# Antibody replacements against a DUF4298 domain-containing protein

The target, a DUF4298 domain-containing protein: MNNSPEEHTPDQKAALERLSVAQGNLVKSREAYEKAVEGLEAIKAYNETMKPLMAYYDNGWQADVTATDSIFERPEAAGEDEIWDMHGGQYELMRELLALSSQFFVRVPGEDSDEN

The starting antibody Fv: VH: EVTLKESGPALVKPTQTLTLTCTFSGFSASTTGVSLGWIRQPPGKALEWLANIFRLGTKAYNPSLKNRLTISKDTSKNQVVLTMTNMDPVDTATYYCARFSVSPRSVWGQGTMVTVSS VL: DIQMTQSPSSLSASVGDRVTITCLASEDIDKLFAWYQQKPGKAPKLLISAASKLQSGVPSRFSGSGSGTDYTLTISSLQPEDFATYYCQQLYLPPLTFGGGTKVEIK

In silico complex, binder last:
Amino acid sequence: MNNSPEEHTPDQKAALERLSVAQGNLVKSREAYEKAVEGLEAIKAYNETMKPLMAYYDNGWQADVTATDSIFERPEAAGEDEIWDMHGGQYELMRELLALSSQFFVRVPGEDSDEN
Amino acid sequence: EVTLKESGPALVKPTQTLTLTCTFSGFSASTTGVSLGWIRQPPGKALEWLANIFRLGTKAYNPSLKNRLTISKDTSKNQVVLTMTNMDPVDTATYYCARFSVSPRSVWGQGTMVTVSS
Amino acid sequence: DIQMTQSPSSLSASVGDRVTITCLASEDIDKLFAWYQQKPGKAPKLLISAASKLQSGVPSRFSGSGSGTDYTLTISSLQPEDFATYYCQQLYLPPLTFGGGTKVEIK
Repeated sequence: MNNSPEEHTPDQKAALERLSVAQGNLVKSREAYEKAVEGLEAIKAYNETMKPLMAYYDNGWQADVTATDSIFERPEAAGEDEIWDMHGGQYELMRELLALSSQFFVRVPGEDSDEN
Repeated sequence: EVTLKESGPALVKPTQTLTLTCTFSGFSASTTGVSLGWIRQPPGKALEWLANIFRLGTKAYNPSLKNRLTISKDTSKNQVVLTMTNMDPVDTATYYCARFSVSPRSVWGQGTMVTVSS
Repeated sequence: DIQMTQSPSSLSASVGDRVTITCLASEDIDKLFAWYQQKPGKAPKLLISAASKLQSGVPSRFSGSGSGTDYTLTISSLQPEDFATYYCQQLYLPPLTFGGGTKVEIK
């Protein structure tokens, strides 16, 4: 077997160059996969933290906000807008993920060949 | 204060391409939970959803119009752009830009009337 | 696609009447749903989000209810300023479809 670059045929040199490009793309894909997994775990954690927040918002939050309305410095959680921003954000993120996933699995080859 | 303002031509000839720009302020397109989109309403008729673009750039289109629609955003200019090809007189409508949410944070622009005629 | 069937398409009522408008979704939309009011020449105004959450500044005579596929907007005592067209919208899954609208006329 030819293991020296000087002993490789022109066809072998070309094939090794194509494999080298593929190797670079493989490495990039592995890095992207790991970041995607981290993102999924973060989304799961986000959904878990919203459960107790919205449970409190539905039961007791308004009474506590009313009882403390004369206090100057309250936690941000006393702001209804702060809670609704996270609730709305949760739902919009989930819809975006659903749209992305649906496009991946039901994409018709050739009809979306207009390149981005 | 959150505002959205539509801009574009008031008159378009049949077969031409319509380009509408929505300029918004009081929030960023990269802000958590922001989804932006376009709705139209022909005179005297119901509201019709056209397209959304999500925070991370994923797009969704009205299926009956998807071959004619393109939505994009420019976060540096706080703009969302709708392009609609092959305009026809039946596309005469008021076009609205909106920020969509399931929360009480949805906000609409005042709309821009687009007439398609010779 | 999720179809929204809104009824009635129009109604006429007297001041003080209780008015009910319904939207039927072709599939369960889990309260991801909004009601809008539109006056002539104006953009739609959000009244109710999440099927029953009243928007700030909307009079308490407006209420929303429902779950699954069946949703209702109620005006408990109709006022002259409630003359408008009302639209529902599902926010569950694109296309984010609207109902056909209900035109409310005051006698």

The site is helical and mixes acidic residues (Asp85, Glu92, Glu96) with aromatic ones (Trp84, Tyr91) and the basic Arg95. Antibody residues carry H: for the heavy chain or L: for the light, numbered sequentially along each; target residues have no prefix. The structures and binding effects, however plausible, are computed predictions rather than measurements.

Each step is compared with the working design, the best so far.

## Step 1: H:leucine 56 to alanine

What does a shorter side chain do in CDR-H2?

Result: The modelled interface improves, and the replacement is kept. Alanine gives up leucine's packing against Glu96 but retains the backbone hydrogen bond. A large hydrophobic group may be a poor neighbour for that carboxylate.

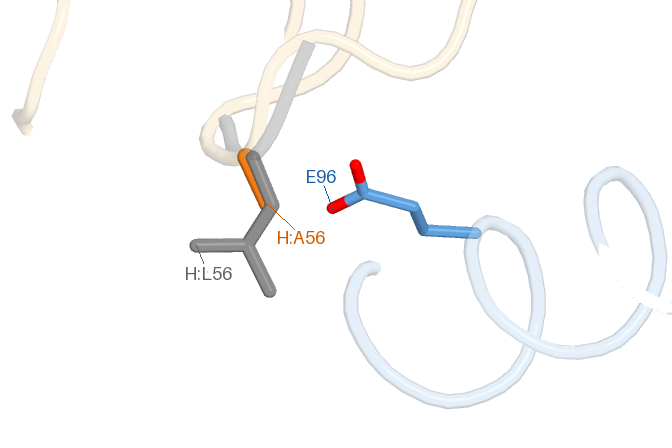
H:leucine 56 to alanine beside Glu96, with the old side chain gray, the new one orange and the target blue. Here and below, any dashes link polar atoms that lie close in one sampled model; the description keeps to bonds found in a majority of the models.

## Step 2: H:glycine 33 to lysine, H:proline 104 to alanine

What if CDR-H1 gains a charge while CDR-H3 loses a proline?

Result: The pair is expected to hurt greatly and is dropped. H:Gly33 lies near Gly88, Gly89 and Glu92, and H:Pro104 rests on Trp84, but the variant cannot be placed reliably. Crowding by lysine or a loosened loop can only be guessed at.

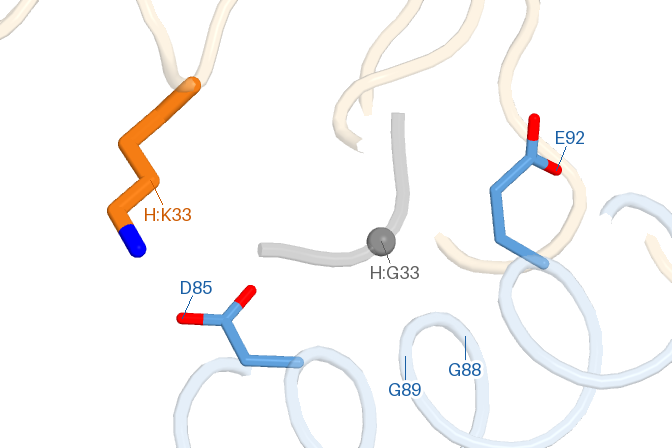
H:glycine 33 to lysine, overlaid on the earlier pose near Asp85, Gly88, Gly89 and Glu92.

## Step 3: H:threonine 32 to isoleucine, L:proline 94 to aspartate

How do a hydrophobic group in CDR-H1 and an acid in CDR-L3 fare?

Result: Together they improve the modelled interface, and both stay. L:Asp94 forms a salt bridge with Arg95 where proline had no lasting contact, while H:Ile32, like threonine, only grazes the target. L:Leu96 also settles against Arg95, although L:Leu91 loses its hydrogen bond there and L:Leu93 leaves Leu98. Charge pairing is a plausible cause, but neither replacement is tested alone.

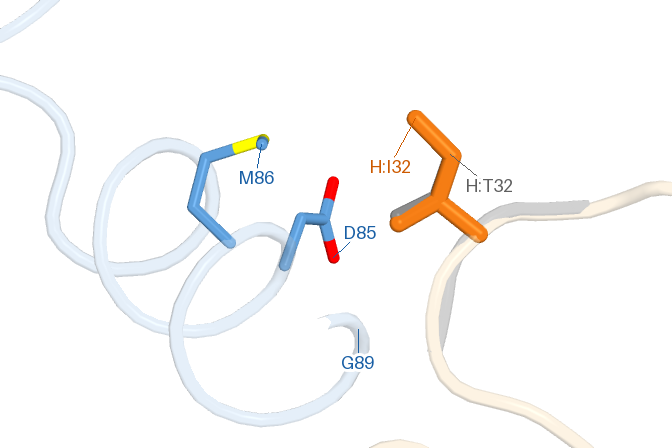
H:threonine 32 to isoleucine near Asp85, Met86 and Gly89.

## Step 4: H:serine 35 to isoleucine, H:arginine 55 to leucine

What happens when polar residues in CDR-H1 and CDR-H2 turn hydrophobic?

Result: The modelled interface deteriorates, so neither is kept. Isoleucine lies against Glu92 but cannot supply serine's hydrogen bond, possibly leaving the acid short of a partner. Position H:55 only brushes Glu96 either way.

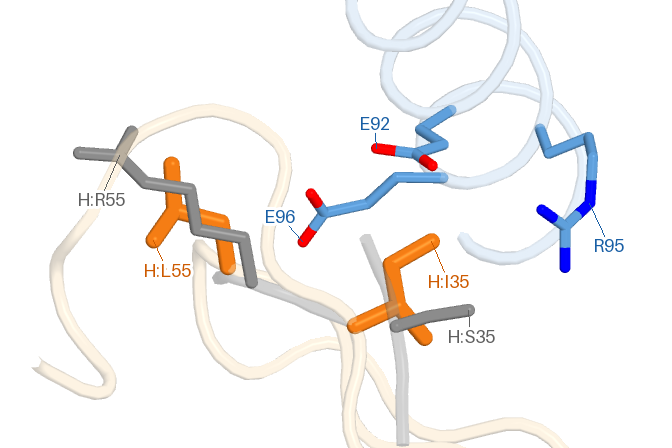
H:serine 35 to isoleucine and H:arginine 55 to leucine, with Glu92, Arg95 and Glu96.

## Step 5: H:isoleucine 32 to proline

Does a rigid ring in CDR-H1 make a difference?

Result: The prediction is essentially unchanged, and isoleucine remains. Its glancing contacts with Asp85, Met86 and Gly89 disappear with proline, suggesting that they contribute little.

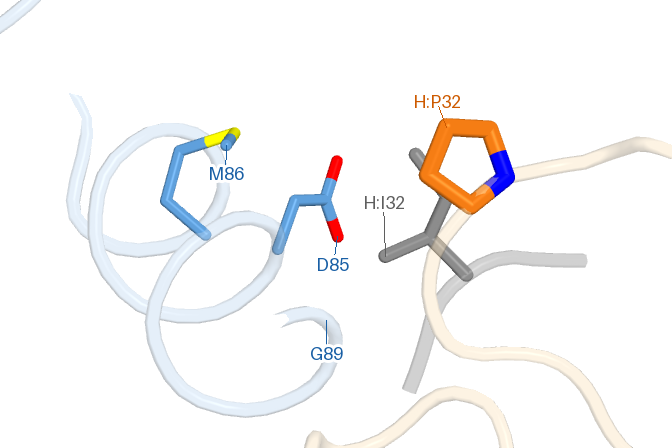
H:isoleucine 32 to proline near Asp85, Met86 and Gly89.

## Step 6: H:serine 103 to glycine, H:arginine 105 to leucine

What follows when CDR-H3 sheds a hydroxyl and a charge?

Result: This is expected to hurt, and the working design stands. Leucine loses arginine's salt bridge and packing with Asp85, while glycine trades serine's contact with Trp84 for a faint one with Glu92. Either loss could outweigh the return of L:Leu93 to Leu98.

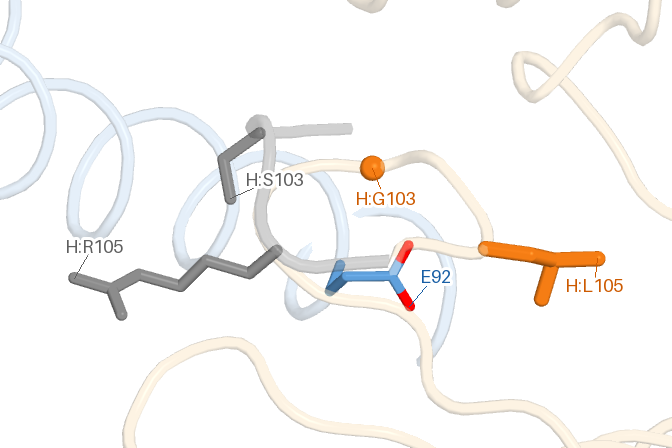
H:serine 103 to glycine and H:arginine 105 to leucine, with Glu92 and the old binder overlaid on the new pose.

## Step 7: H:tyrosine 61 to asparagine, L:aspartate 30 to serine

How do smaller polar residues fare in CDR-H2 and CDR-L1?

Result: The modelled interface holds level, and neither is adopted. Position H:61 has no stable target contact either way. The hydrogen bond from L:Asp30 to Tyr91 goes, as does the contact of H:Val102 with Gly88. Perhaps in compensation, H:Ile32 packs closer and H:Arg105 bridges to Asp81.

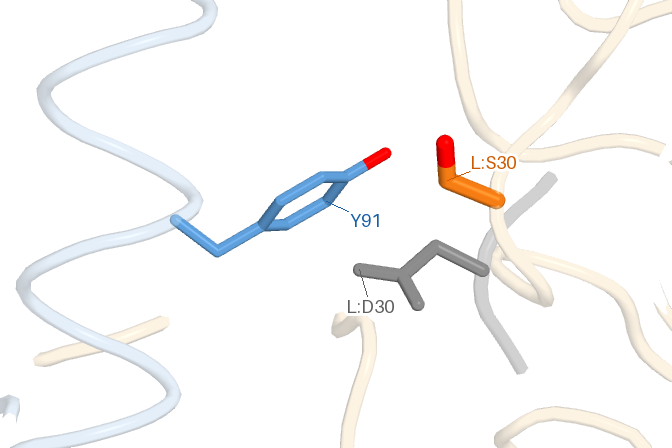
L:aspartate 30 to serine beside Tyr91.

## Step 8: H:arginine 105 to glycine, L:leucine 96 to phenylalanine

What if CDR-H3 loses a side chain and CDR-L3 gains a ring?

Result: The modelled interface deteriorates, and both are set aside. Glycine cannot pair with Asp85 as arginine does. Phenylalanine meets Arg95 like leucine, but L:Asp94 loses its salt bridge there. Gains elsewhere, including a hydrogen bond from L:Leu91 to Arg95, apparently fall short.

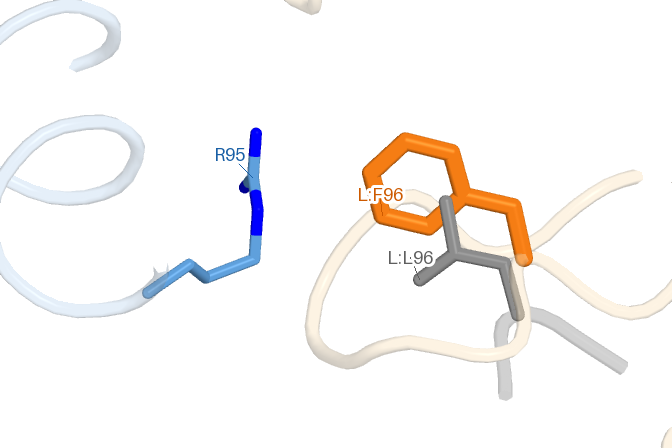
L:leucine 96 to phenylalanine beside Arg95.

## Step 9: H:valine 102 to tyrosine, H:serine 103 to isoleucine

What comes of enlarging two CDR-H3 neighbours?

Result: Little change is expected, so the working design stays. Tyrosine exchanges valine's contact with Gly88 for packing against Trp84 and His87, plus a hydrogen bond to His87. Isoleucine rests on Trp84, as serine does. The contacts do not explain the lack of gain.

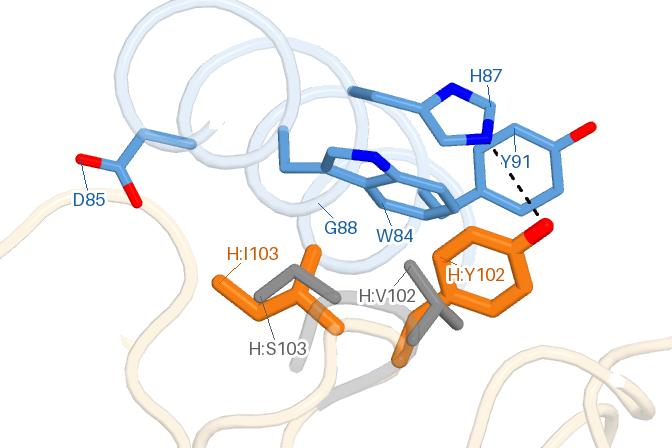
H:valine 102 to tyrosine and H:serine 103 to isoleucine, with Trp84, His87 and Gly88.

## Step 10: H:lysine 59 to glutamate, H:valine 102 to isoleucine

How about reversing a CDR-H2 charge and adding one carbon in CDR-H3?

Result: The pair is expected to help and joins the working design. Isoleucine keeps valine's contact with Gly88 and also reaches Trp84, His87 and Tyr91, whose rings plausibly suit a hydrophobic partner. The hydrogen bond from H:59 to Gln103 uses the backbone and survives. The credit cannot be divided between the replacements.

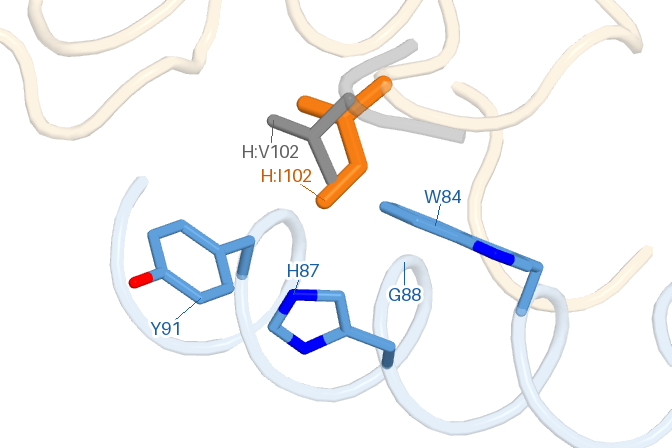
H:valine 102 to isoleucine among Trp84, His87, Gly88 and Tyr91.

## Step 11: H:serine 35 to glycine, H:threonine 58 to glycine

What do glycines do in CDR-H1 and CDR-H2?

Result: They are expected to hurt and are discarded. The side-chain hydrogen bonds to Glu92 and Glu96 vanish, along with threonine's packing against Glu96, Ala99 and Leu100. The surviving backbone bond to Glu96 and a new contact between H:Phe54 and Glu92 seem insufficient.

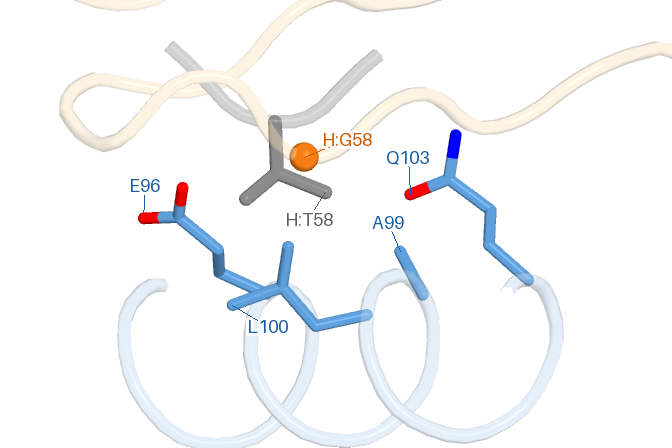
H:threonine 58 to glycine, with Glu96, Ala99, Leu100 and Gln103.

## Step 12: H:serine 103 to tyrosine

How does an aromatic ring fare at this CDR-H3 position?

Result: The modelled interface improves, and tyrosine is carried forward. Where serine meets only Trp84, tyrosine also lies against His87 and hydrogen-bonds to it, probably benefiting from both ring and hydroxyl. H:Pro104 gains contact with Trp84 as H:Ile102 and L:Ala50 lose it. New hydrogen bonds link H:Ser35 to Arg95 and H:Arg105 to the backbone of Asp81.

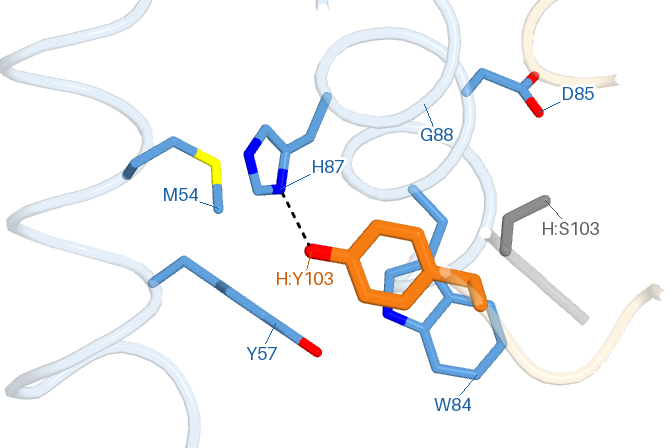
H:serine 103 to tyrosine, with Met54, Tyr57, Trp84 and His87.

## Step 13: H:alanine 56 to leucine, H:threonine 58 to glycine

What if bulk shifts along CDR-H2?

Result: The modelled interface deteriorates, and the pair is dropped. Leucine regains its packing against Glu96 and H:Phe54 reaches Ala99, but glycine retains only threonine's backbone bond. Steps 1 and 11 suggest that both replacements may contribute.

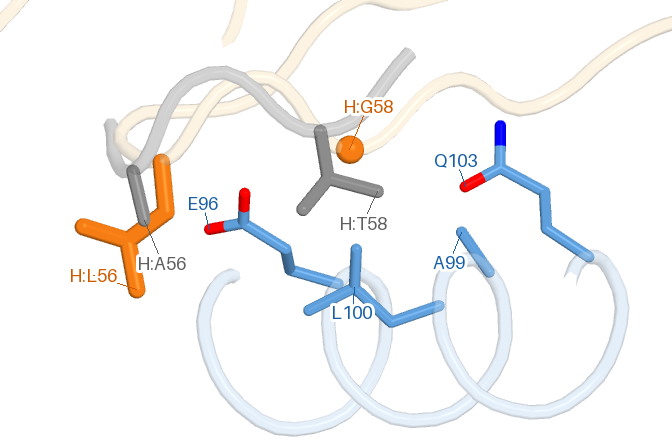
H:alanine 56 to leucine and H:threonine 58 to glycine, with Glu96, Ala99 and Leu100.

## Step 14: H:glycine 33 to serine, L:lysine 53 to arginine

What do modest enlargements in CDR-H1 and CDR-L2 bring?

Result: They are expected to hurt, so neither stays. Arginine abandons lysine's hydrogen bond and packing with Tyr57 for a salt bridge to Glu80 and contact with Trp84. Serine, like glycine, only skims the target. Meanwhile H:Arg105 loses its hold on Trp84 and the Asp81 backbone, so the new bridge may not repay the disruption.

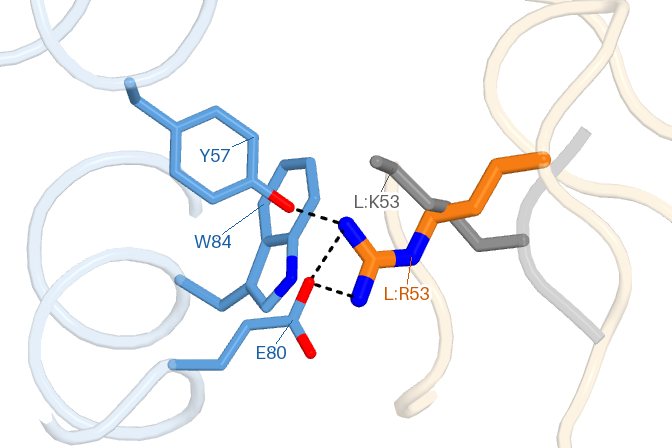
L:lysine 53 to arginine, with Tyr57, Glu80 and Trp84.

## Step 15: H:valine 34 to tyrosine, H:arginine 105 to tyrosine

What happens with new tyrosines in CDR-H1 and CDR-H3?

Result: The modelled interface deteriorates sharply, and both are rejected. H:Tyr105 merely brushes Asp81, whereas arginine forms salt bridges with Asp81 and Asp85 and leans on Trp84. H:Tyr34 loses valine's slight contact with Glu92, and H:Ile32, H:Ser35 and H:Ile102 also lose contacts. Removing the charge probably matters, though bulk at H:34 may too.

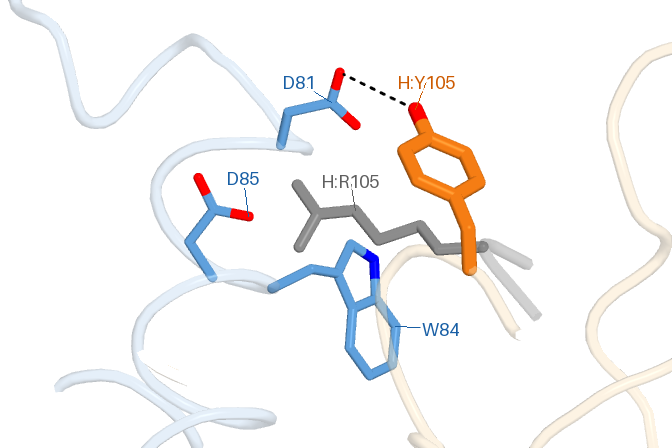
H:arginine 105 to tyrosine near Asp81, Trp84 and Asp85.

## The resulting design

The best design comes from step 12, and its modelled interface is far better than the starting one. It carries H:Ile32, H:Ala56, H:Glu59, H:Ile102, H:Tyr103 and L:Asp94.

Its sequence: VH: EVTLKESGPALVKPTQTLTLTCTFSGFSASTIGVSLGWIRQPPGKALEWLANIFRAGTEAYNPSLKNRLTISKDTSKNQVVLTMTNMDPVDTATYYCARFSIYPRSVWGQGTMVTVSS VL: DIQMTQSPSSLSASVGDRVTITCLASEDIDKLFAWYQQKPGKAPKLLISAASKLQSGVPSRFSGSGSGTDYTLTISSLQPEDFATYYCQQLYLDPLTFGGGTKVEIK

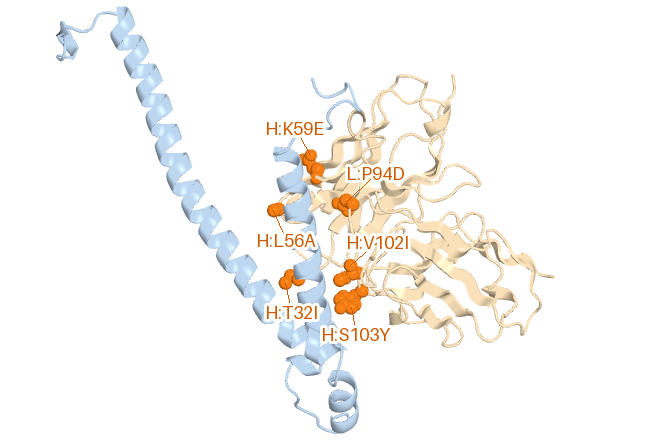
The final complex, with the target pale blue, the binder pale orange and side chains that differ from the start as orange spheres.

## What does this target want from a binder?

Around Trp84, His87 and Tyr91, the predictions favor isoleucine at H:102 beside tyrosine at H:103. They also favor complementary charges: arginine at H:105 for Asp81 and Asp85, and aspartate at L:94 for Arg95. Small hydroxyl side chains at H:35 and H:58 suit Glu92 and Glu96, while the CDR-H2 backbone holds Glu96 and Gln103, with alanine preferred to leucine at H:56.

The predictions discourage replacing H:Arg105, removing those hydroxyls or enlarging H:Gly33, although these warnings all come from paired replacements. Only the gains from H:Ala56 and H:Tyr103 are isolated in steps of their own.